Designing a nanobody against a Nocardia carrier domain-containing protein

The target is a carrier domain-containing protein from Nocardia, and the sequence here may be just one domain of it.

Target sequence: MTEHYGLTGTGPHTVDIDDSEAVLSVIEDQLGVGRPRPDLRMTDSIRDDIDLDSLSMMEALTRVEDEYRIELIDNPEIGEVVTVADLVALIQRVYRAAHPGSAGAEENS

Starting nanobody (VHH): QLQLVESGGGLVQAGGSMRLSCAASRNIDNYLMGWHRQAPGKQRELVAKIRGDTTDYADSVKGRFTISRDNTKNTVYLQMNSLKVEDTAVYYCAADKGGPWKVYWGQGTQVTVSS

The predicted pose of the binder on its target:
């Protein structure tokens, strides 16, 4: 753990969950596995602006789960996602709940 | 609402064959239907899908697995041939619920391939 000091970009698992554009880029990467990488906007509709069926979208979601070490497929809120921004926000919320110390969240206790 | 019940799983030796069935509670003619699987410690992955006469398969099962449907029985099948130990997983029947991430899931059936 002495590597902590002087640390500069040393691990492949550096996550900036507060950077919404970084999260968007991860989503684009996982949707692009085995197909052209999409160029998404936060305002894009998942239903209307991404040409991918629900079964394939669910698989792409599992790749996002693996990237962030989170659980999304069984989260009932996934069914309420309408836009790319909604998906980004859900990922951020779930990540912070699963990794409370790493996201810088403050807790009284 | 659509209910899906899988059956046909169990233990099989490598190289063997097995057929999974997914009985739907109502007509499935206009649904995209498919199978996902989840091995211990791994993410759930899409195995095969069917809409009408059109099928698609994961590369890992192409040539070994066949998805089909019998609309008179509201049933989807997954014929699995040349089974490998890495095919060991819980297999879930799935149906498109009318939007992204909106999927009806069955409860799953265990397939165990022993060497």
């Amino acid at each position: 753990m002495t590597e902590h000091y002087g640390l500069t970009g040393t691990g492949p698992h550096t996550v900036d969950i507060d950077d919404s554009e970084a999260v968007l880029s991860v989503i684009e990467d996982q949707l692009g596995v085995g197909r052209p990488r999409p160029d998404l906007r936060m305002t894009d509709s998942i239903r209307d602006d991404i040409d991918l069926d629900s079964l394939s979208m669910m698989e792409a979601l599992t790749r996002v789960e693996d990237e962030y070490r989170i659980e999304l497929i069984d989260n009932p809120e996934i069914g309420e996602v309408v836009t790319v921004a909604d998906l980004v926000a859900l990922i951020q919320r779930v990540y912070r709940a699963a990794h409370p110390g790493s996201a810088g969240a403050e807790e009284n206790s | 609402q659509l209910q899906l019940v899988e059956s046909g799983g169990g233990l099989v030796q490598a190289g063997g064959s097995m057929r999974l069935s997914c009985a739907a509670s109502r007509n499935i003619d206009n649904y995209l239907m498919g199978w996902h699987r989840q091995a211990p410690g791994k993410q759930r992955e899409l195995v095969a899908k069917i809409r009408g006469d059109t099928t698609d398969y994961a590369d890992s099962v192409k040539g070994r697995f066949t998805i089909s449907r019998d609309n008179t029985k509201n049933t989807v099948y997954l014929q699995m041939n040349s089974l490998k130990v890495e095919d060991t997983a819980v297999y879930y029947c799935a149906a498109d619920k009318g939007g992204p991430w909106k999927v009806y899931w069955g409860q799953g059936t265990q397939v165990t391939v022993s060497s």

The site is mostly helical. It includes the target's stretch from S54 to T62, with hydrophobic L55, M57, M58 and L61, plus I78 and G79. Nearby loops add I46, R47, D53, I73 and V81. Numbering runs sequentially along each chain, so nanobody positions do not follow an antibody scheme.

All structures and outcomes here are computed predictions, and none has been checked by experiment. Each mutant is made from, and compared with, the best design so far, which I call the template.

1. A94L enlarges a binder CDR3 alanine that only grazes target L55. Evaluated for its effect on binding, it gets an unfavorable prediction. No reliable binding pose emerges, possibly because leucine needs more room than there is beside L55. The starting design remains the template.

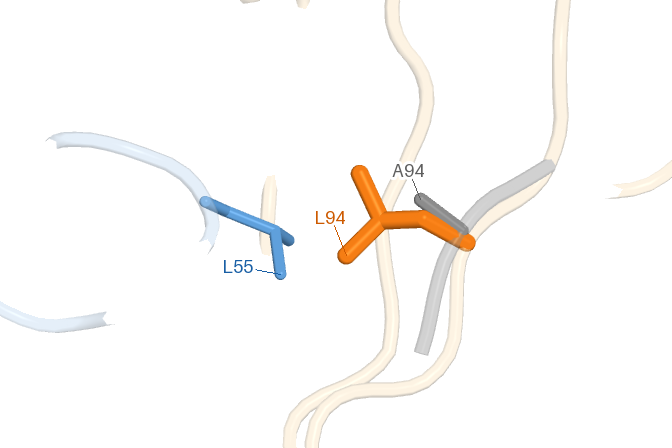
A94L beside target L55, with the old side chain in gray, the new one in orange and target residues in blue. Only one of the repeated predictions is pictured each time, with dashes for its possible hydrogen bonds; the discussion ignores those that don't recur across predictions.

2. P100G removes a CDR3 proline that rests against target I46 and R47. With this replacement, the complex is predicted to form more readily. G100 makes a backbone hydrogen bond to R47. Elsewhere, binder R44 gains a salt bridge to target D74, and binder W101 trades contact with target L87 for M58. Glycine's flexibility probably lets the loop settle in a way the proline ring prevents. This becomes the template.

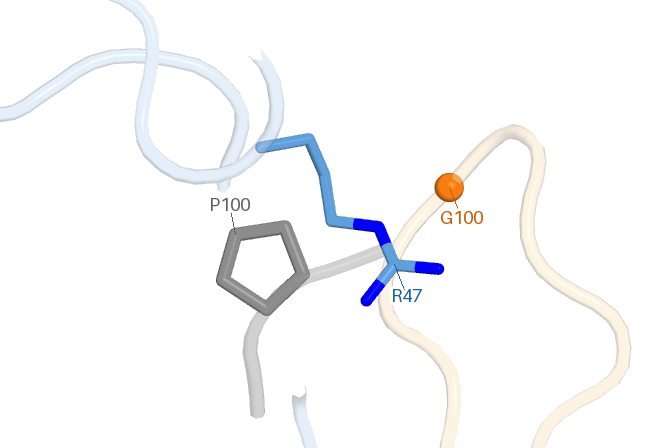
P100G with target R47.

3. G99Y puts an aromatic ring on the neighboring CDR3 glycine, which now just brushes target R47. What it does, basically, is cut predicted binding sharply. The mutant has no convincing placement on the target. The loop may lack room for the ring or need a backbone shape that suits glycine, and G99 stays.

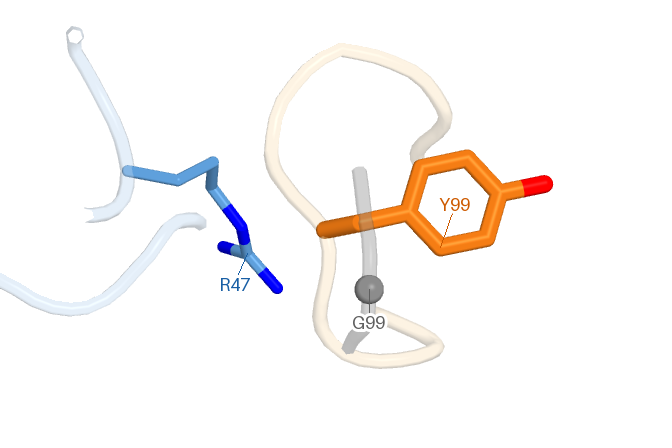
G99Y with target R47.

4. R51E reverses the charge of a CDR2 residue that has no lasting contact with the target. The computed call on binding is strongly unfavorable. No dependable pose is found, and since the arginine has no steady interaction to lose, the contacts do not explain why. The template is unchanged.

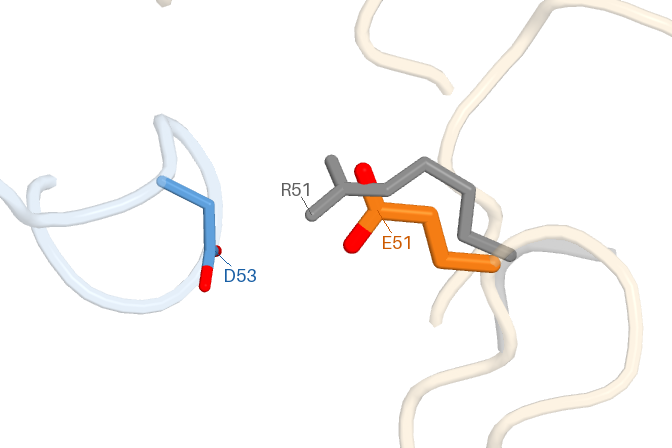
R51E with target D53.

5. D96G strips away a CDR3 aspartate that forms a salt bridge with target R47 and both hydrogen-bonds to and lies against target S54. With this change, the complex is expected to form far less readily. The binding pose becomes uncertain. Glycine can supply neither the charge nor the side-chain hydrogen bond, and it may also loosen an already glycine-rich loop. D96 is kept.

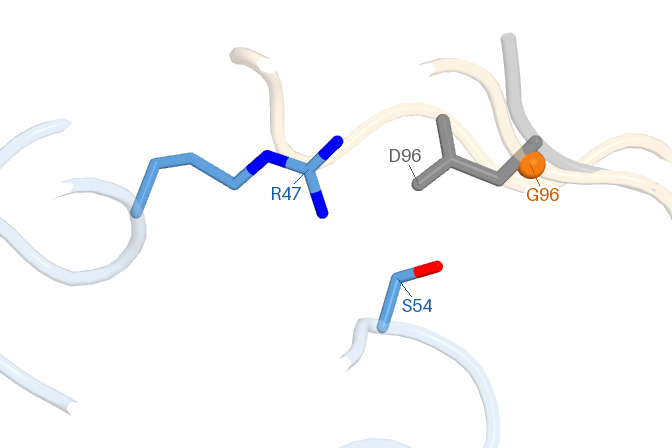
D96G with target R47 and S54.

6. K102Y replaces the CDR3 lysine lying against target G79. Its basic effect is a large drop in modelled binding. No clear bound arrangement remains. A slender, flexible lysine can plausibly follow the surface at a glycine, where a rigid ring fits poorly. The template keeps K102.

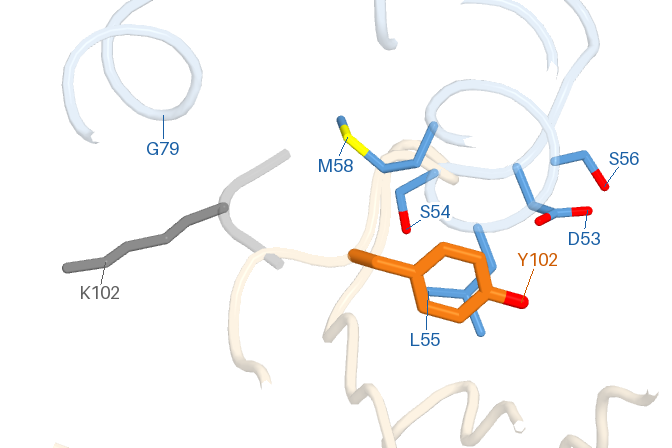
K102Y with target G79, M58 and the stretch from D53 to S56.

7. R51E and T54S in CDR2 are combined with K97E and G100P in CDR3. Of the old residues, only G100 has a steady contact, its backbone hydrogen bond to target R47. Evaluated together, they are predicted to be unfavorable for binding. P100 leans on R47 without that bond, and the other new residues make no lasting contact. Binder W101 picks up target G79, but binder R44 loses target I73 and D74, and binder A94 loses target L55. This looks partly like mutant 2 in reverse, though proline cannot be singled out. The set is dropped.

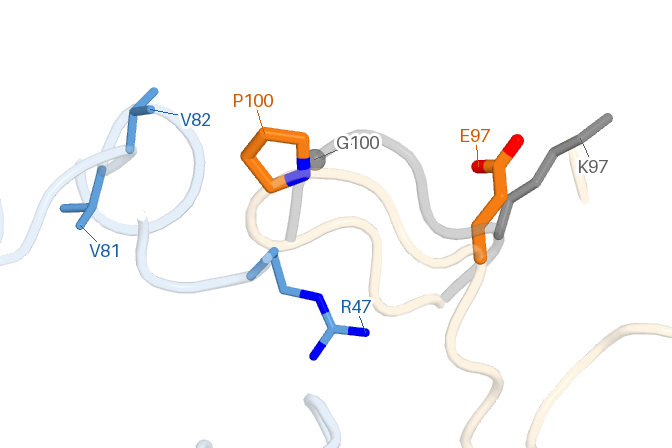
G100P and K97E with target R47, V81 and V82.

8. G34D adds an acidic side chain at a CDR1 glycine in marginal contact with target L55. If the binder takes this replacement, the complex is predicted to form much less readily. There is no trustworthy pose to inspect, but pressing a carboxylate against a leucine would likely cost both space and hydration. G34 stays.

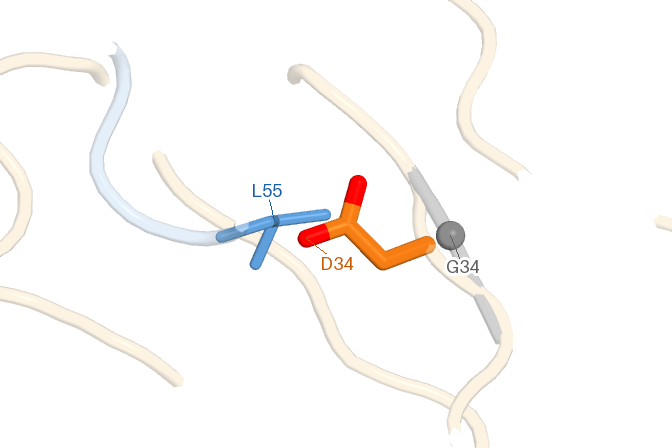
G34D with target L55.

9. R51S in CDR2 comes with A95F, G98D and W101L in CDR3. R51 has no steady partner, A95 skims target L55, and G98 skims target R47. W101 sits in a hydrophobic pocket formed by target I46, M57, M58, L61, I78 and V81, and also touches R47 and S54. What the set does, basically, is boost predicted binding. L101 keeps those hydrophobic contacts while giving up R47 and S54. D98 only grazes R47, and S51 and F95 have no stable contact. Leucine may fit the pocket more comfortably than tryptophan, but this mutant cannot assign the credit. All four replacements enter the template.

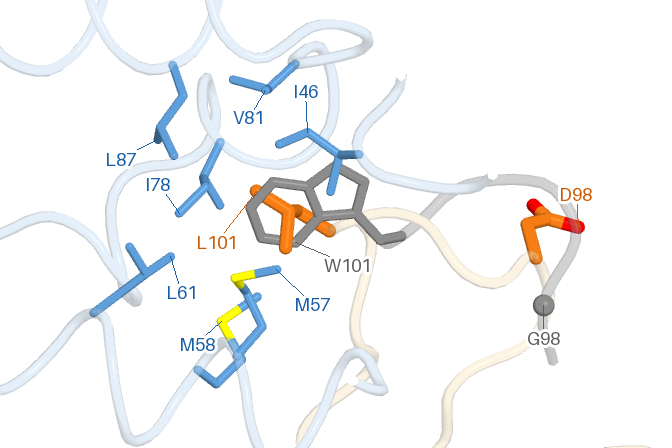
W101L and G98D with target I46, M57, M58, L61, I78, V81 and L87.

10. L32S, K49R, G100L and V103Q span all three CDRs. Binder L32 lies against target D53 and L55, while K49 forms a salt bridge with D53 and a hydrogen bond to target S56. G100 lightly touches target R47 and S54, and V103 rests on target S54, L55 and M58. The predicted verdict on binding is strongly unfavorable. The mutant cannot be placed with confidence. Putting polar residues in two of the hydrophobic positions around L55 is a plausible cause, although the added bulk at 49 or 100 could also matter. None is carried forward.

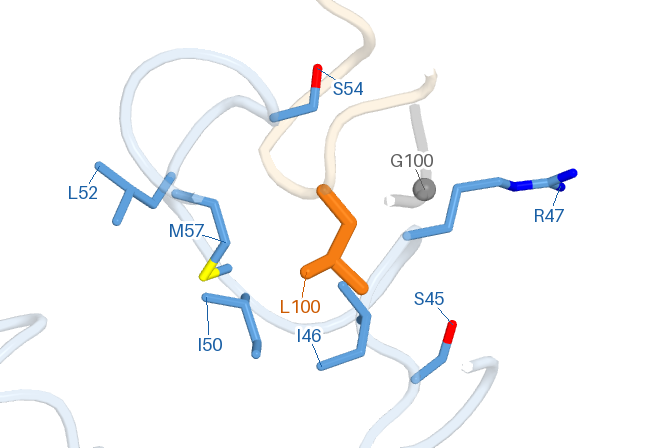
G100L with target residues including I46, R47, S54 and M57.

11. D98G returns a CDR3 aspartate, in glancing contact with target R47, to glycine. After this reversion, the complex is expected to form far less readily. G98 still grazes R47, and the only contact lost is between binder L46 and target S56, which hardly explains so large an effect. Aspartate may steady the loop or attract R47 from a distance. D98 stays, and may account for part of the gain in mutant 9.

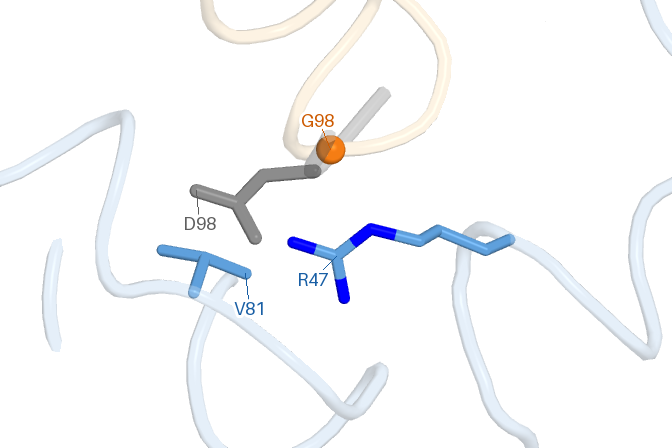
D98G with target R47 and V81.

12. S51E places a negative charge on a CDR2 serine with no regular target contact. In short, it improves predicted binding. E51 has no steady partner either, so the contacts offer no explanation. Glutamate here fares very badly in mutant 4, but there it replaces arginine alongside a different CDR3, which suggests that its value depends on the surrounding sequence. This is the new template.

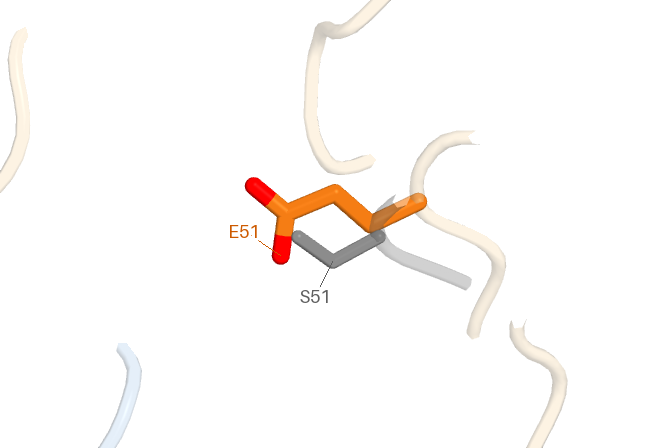
S51E, with no target residue near enough to be drawn.

13. K49Y in CDR2 joins D96Y, G100R and K102Q in CDR3. In the template, K49 bonds to target D53 and S56, D96 sits against target S54, G100 brushes target I46, R47 and S54, and K102 meets target G79. Assessed for binding, the combination gets a strongly unfavorable prediction. No credible pose results. Tyrosine cannot keep the D53 salt bridge, and an arginine at 100 may repel R47, but the individual effects cannot be separated. The template stands.

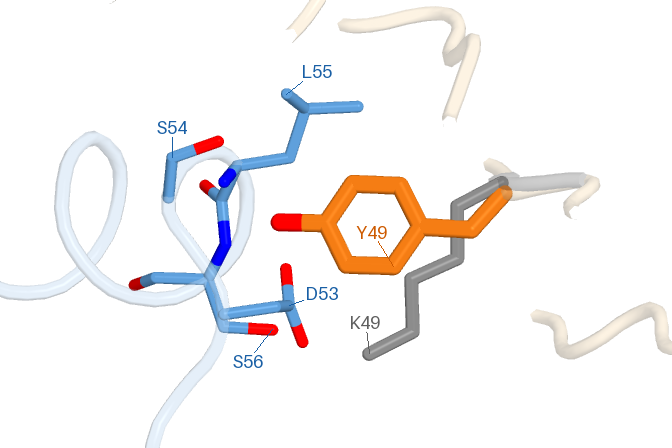
K49Y with target D53, S54, L55 and S56.

14. K49N and V103Q put amides in place of the lysine that pairs with target D53 and S56 and the valine that covers target S54, L55 and M58. If the binder takes both, the complex is predicted to form much less readily. The bound position is left unresolved. Asparagine is shorter than lysine and uncharged, while glutamine is a polar partner for a greasy surface, so either or both could be responsible. Neither is kept.

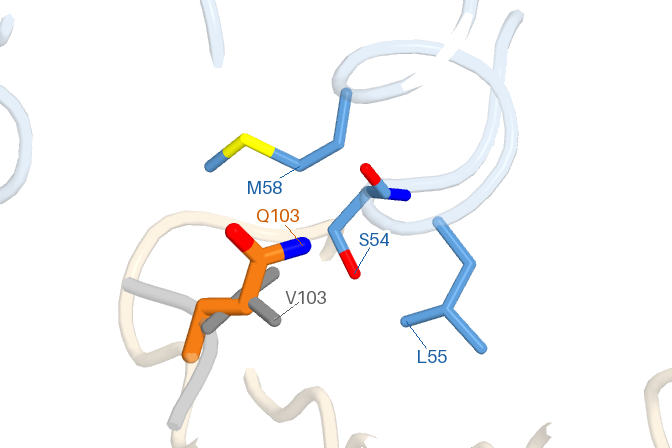
V103Q with target S54, L55 and M58.

15. Y31T in CDR1 and K97A in CDR3 shrink two residues that make no persistent contact with the target. What the pair does, basically, is strengthen modelled binding. The new residues make none either, but binder W105 gains a hydrogen bond to the backbone of target I73, while binder V103 loses contact with target S54. The benefit is probably indirect, perhaps a small shift in how the nanobody sits, and neither replacement can claim it alone. Both go into the template.

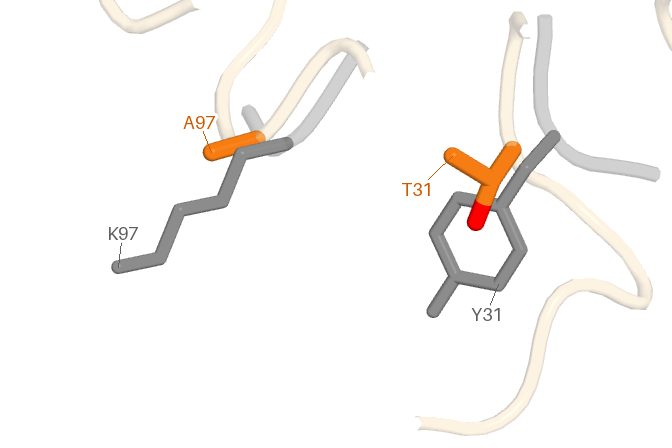
Y31T and K97A, with no target residue near enough to be drawn.

16. L101N swaps the CDR3 leucine in the target's hydrophobic pocket for a polar residue of similar size. The computed call on binding is strongly unfavorable. N101 retains target I46 but loses M57, M58, L61, I78 and V81, although binder V103 regains target S54. The likely reason is that an amide gains little by leaving water for a nonpolar pocket. L101 stays.

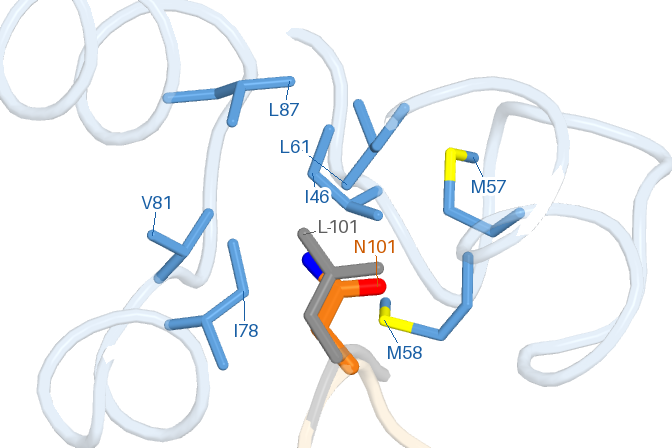
L101N with target I46, M57, M58, L61, I78, V81 and L87.

17. D98G, G99E, G100P and L101F rewrite the tip of CDR3. The old residues at 98 to 100 touch the target only lightly, mainly at R47, while L101 occupies the pocket. With these replacements, the complex is expected to form far less readily. G98 makes a backbone hydrogen bond to target R47, E99 grazes R47 and S54, P100 rests on I46 and R47, and F101 keeps the pocket contacts except M58. Binder V103 regains target S54, but binder R44 loses target I73 and D74, and binder K102 loses target G79. D98G is very costly alone in mutant 11 and proline trails glycine in mutant 2, so phenylalanine need not be the culprit. The set is not adopted.

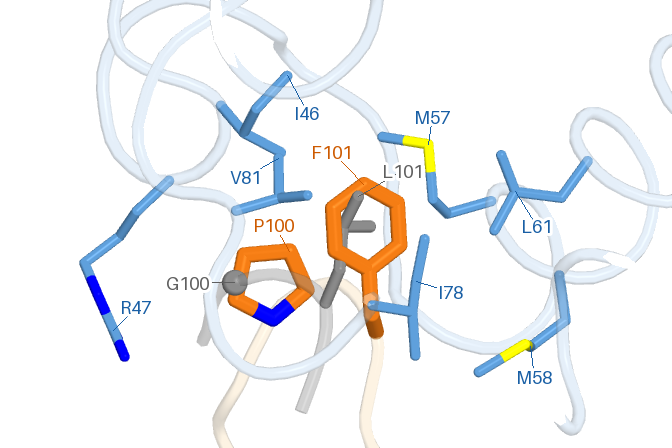
L101F and G100P with target I46, R47, M57, M58, L61, I78 and V81.

The best design overall is mutant 15, which differs from the start by Y31T, R51E, A95F, K97A, G98D, P100G and W101L. It is predicted to be a far better binder than the starting nanobody, and its interface is modelled with confidence.

Final sequence: QLQLVESGGGLVQAGGSMRLSCAASRNIDNTLMGWHRQAPGKQRELVAKIEGDTTDYADSVKGRFTISRDNTKNTVYLQMNSLKVEDTAVYYCAFDADGGLKVYWGQGTQVTVSS

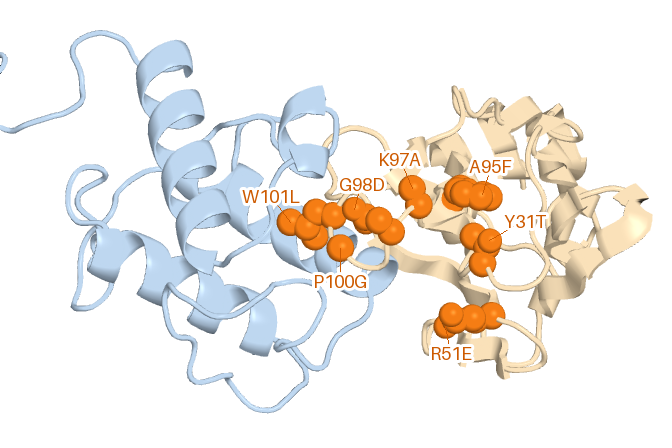
The whole final complex, with the target in pale blue, the binder in pale orange and the side chains that differ from the start as orange spheres.

So what does this target want? The predictions favor a hydrophobic side chain at binder position 101, reaching among target I46, M57, M58, L61, I78 and V81. Leucine serves well there, and asparagine does not. They also favor nonpolar cover for target L55 from binder L32, L46 and V103, with small residues at 34 and 94 and a hydrogen bond from binder H36 to the L55 backbone.

Around that core, the favored design pairs binder K49 with target D53 and S56, binder D96 with target S54, and binder K102 with target G79. The framework contributes too: Q43 hydrogen-bonds to target D66, R44 engages target T62, I73 and D74, and W105 meets target M58 and I73. At the CDR3 tip, the predictions prefer aspartate at 98 followed by glycines at 99 and 100.

They argue against extra bulk at 94 or 99, an acid at 34, tyrosine at 102, and glycine in place of either D96 or D98. Combinations that replace K49 or make V103 polar also fare badly. Position 51 shifts predicted binding in both directions without any steady contact, so a replacement there is best judged in the sequence that will carry it.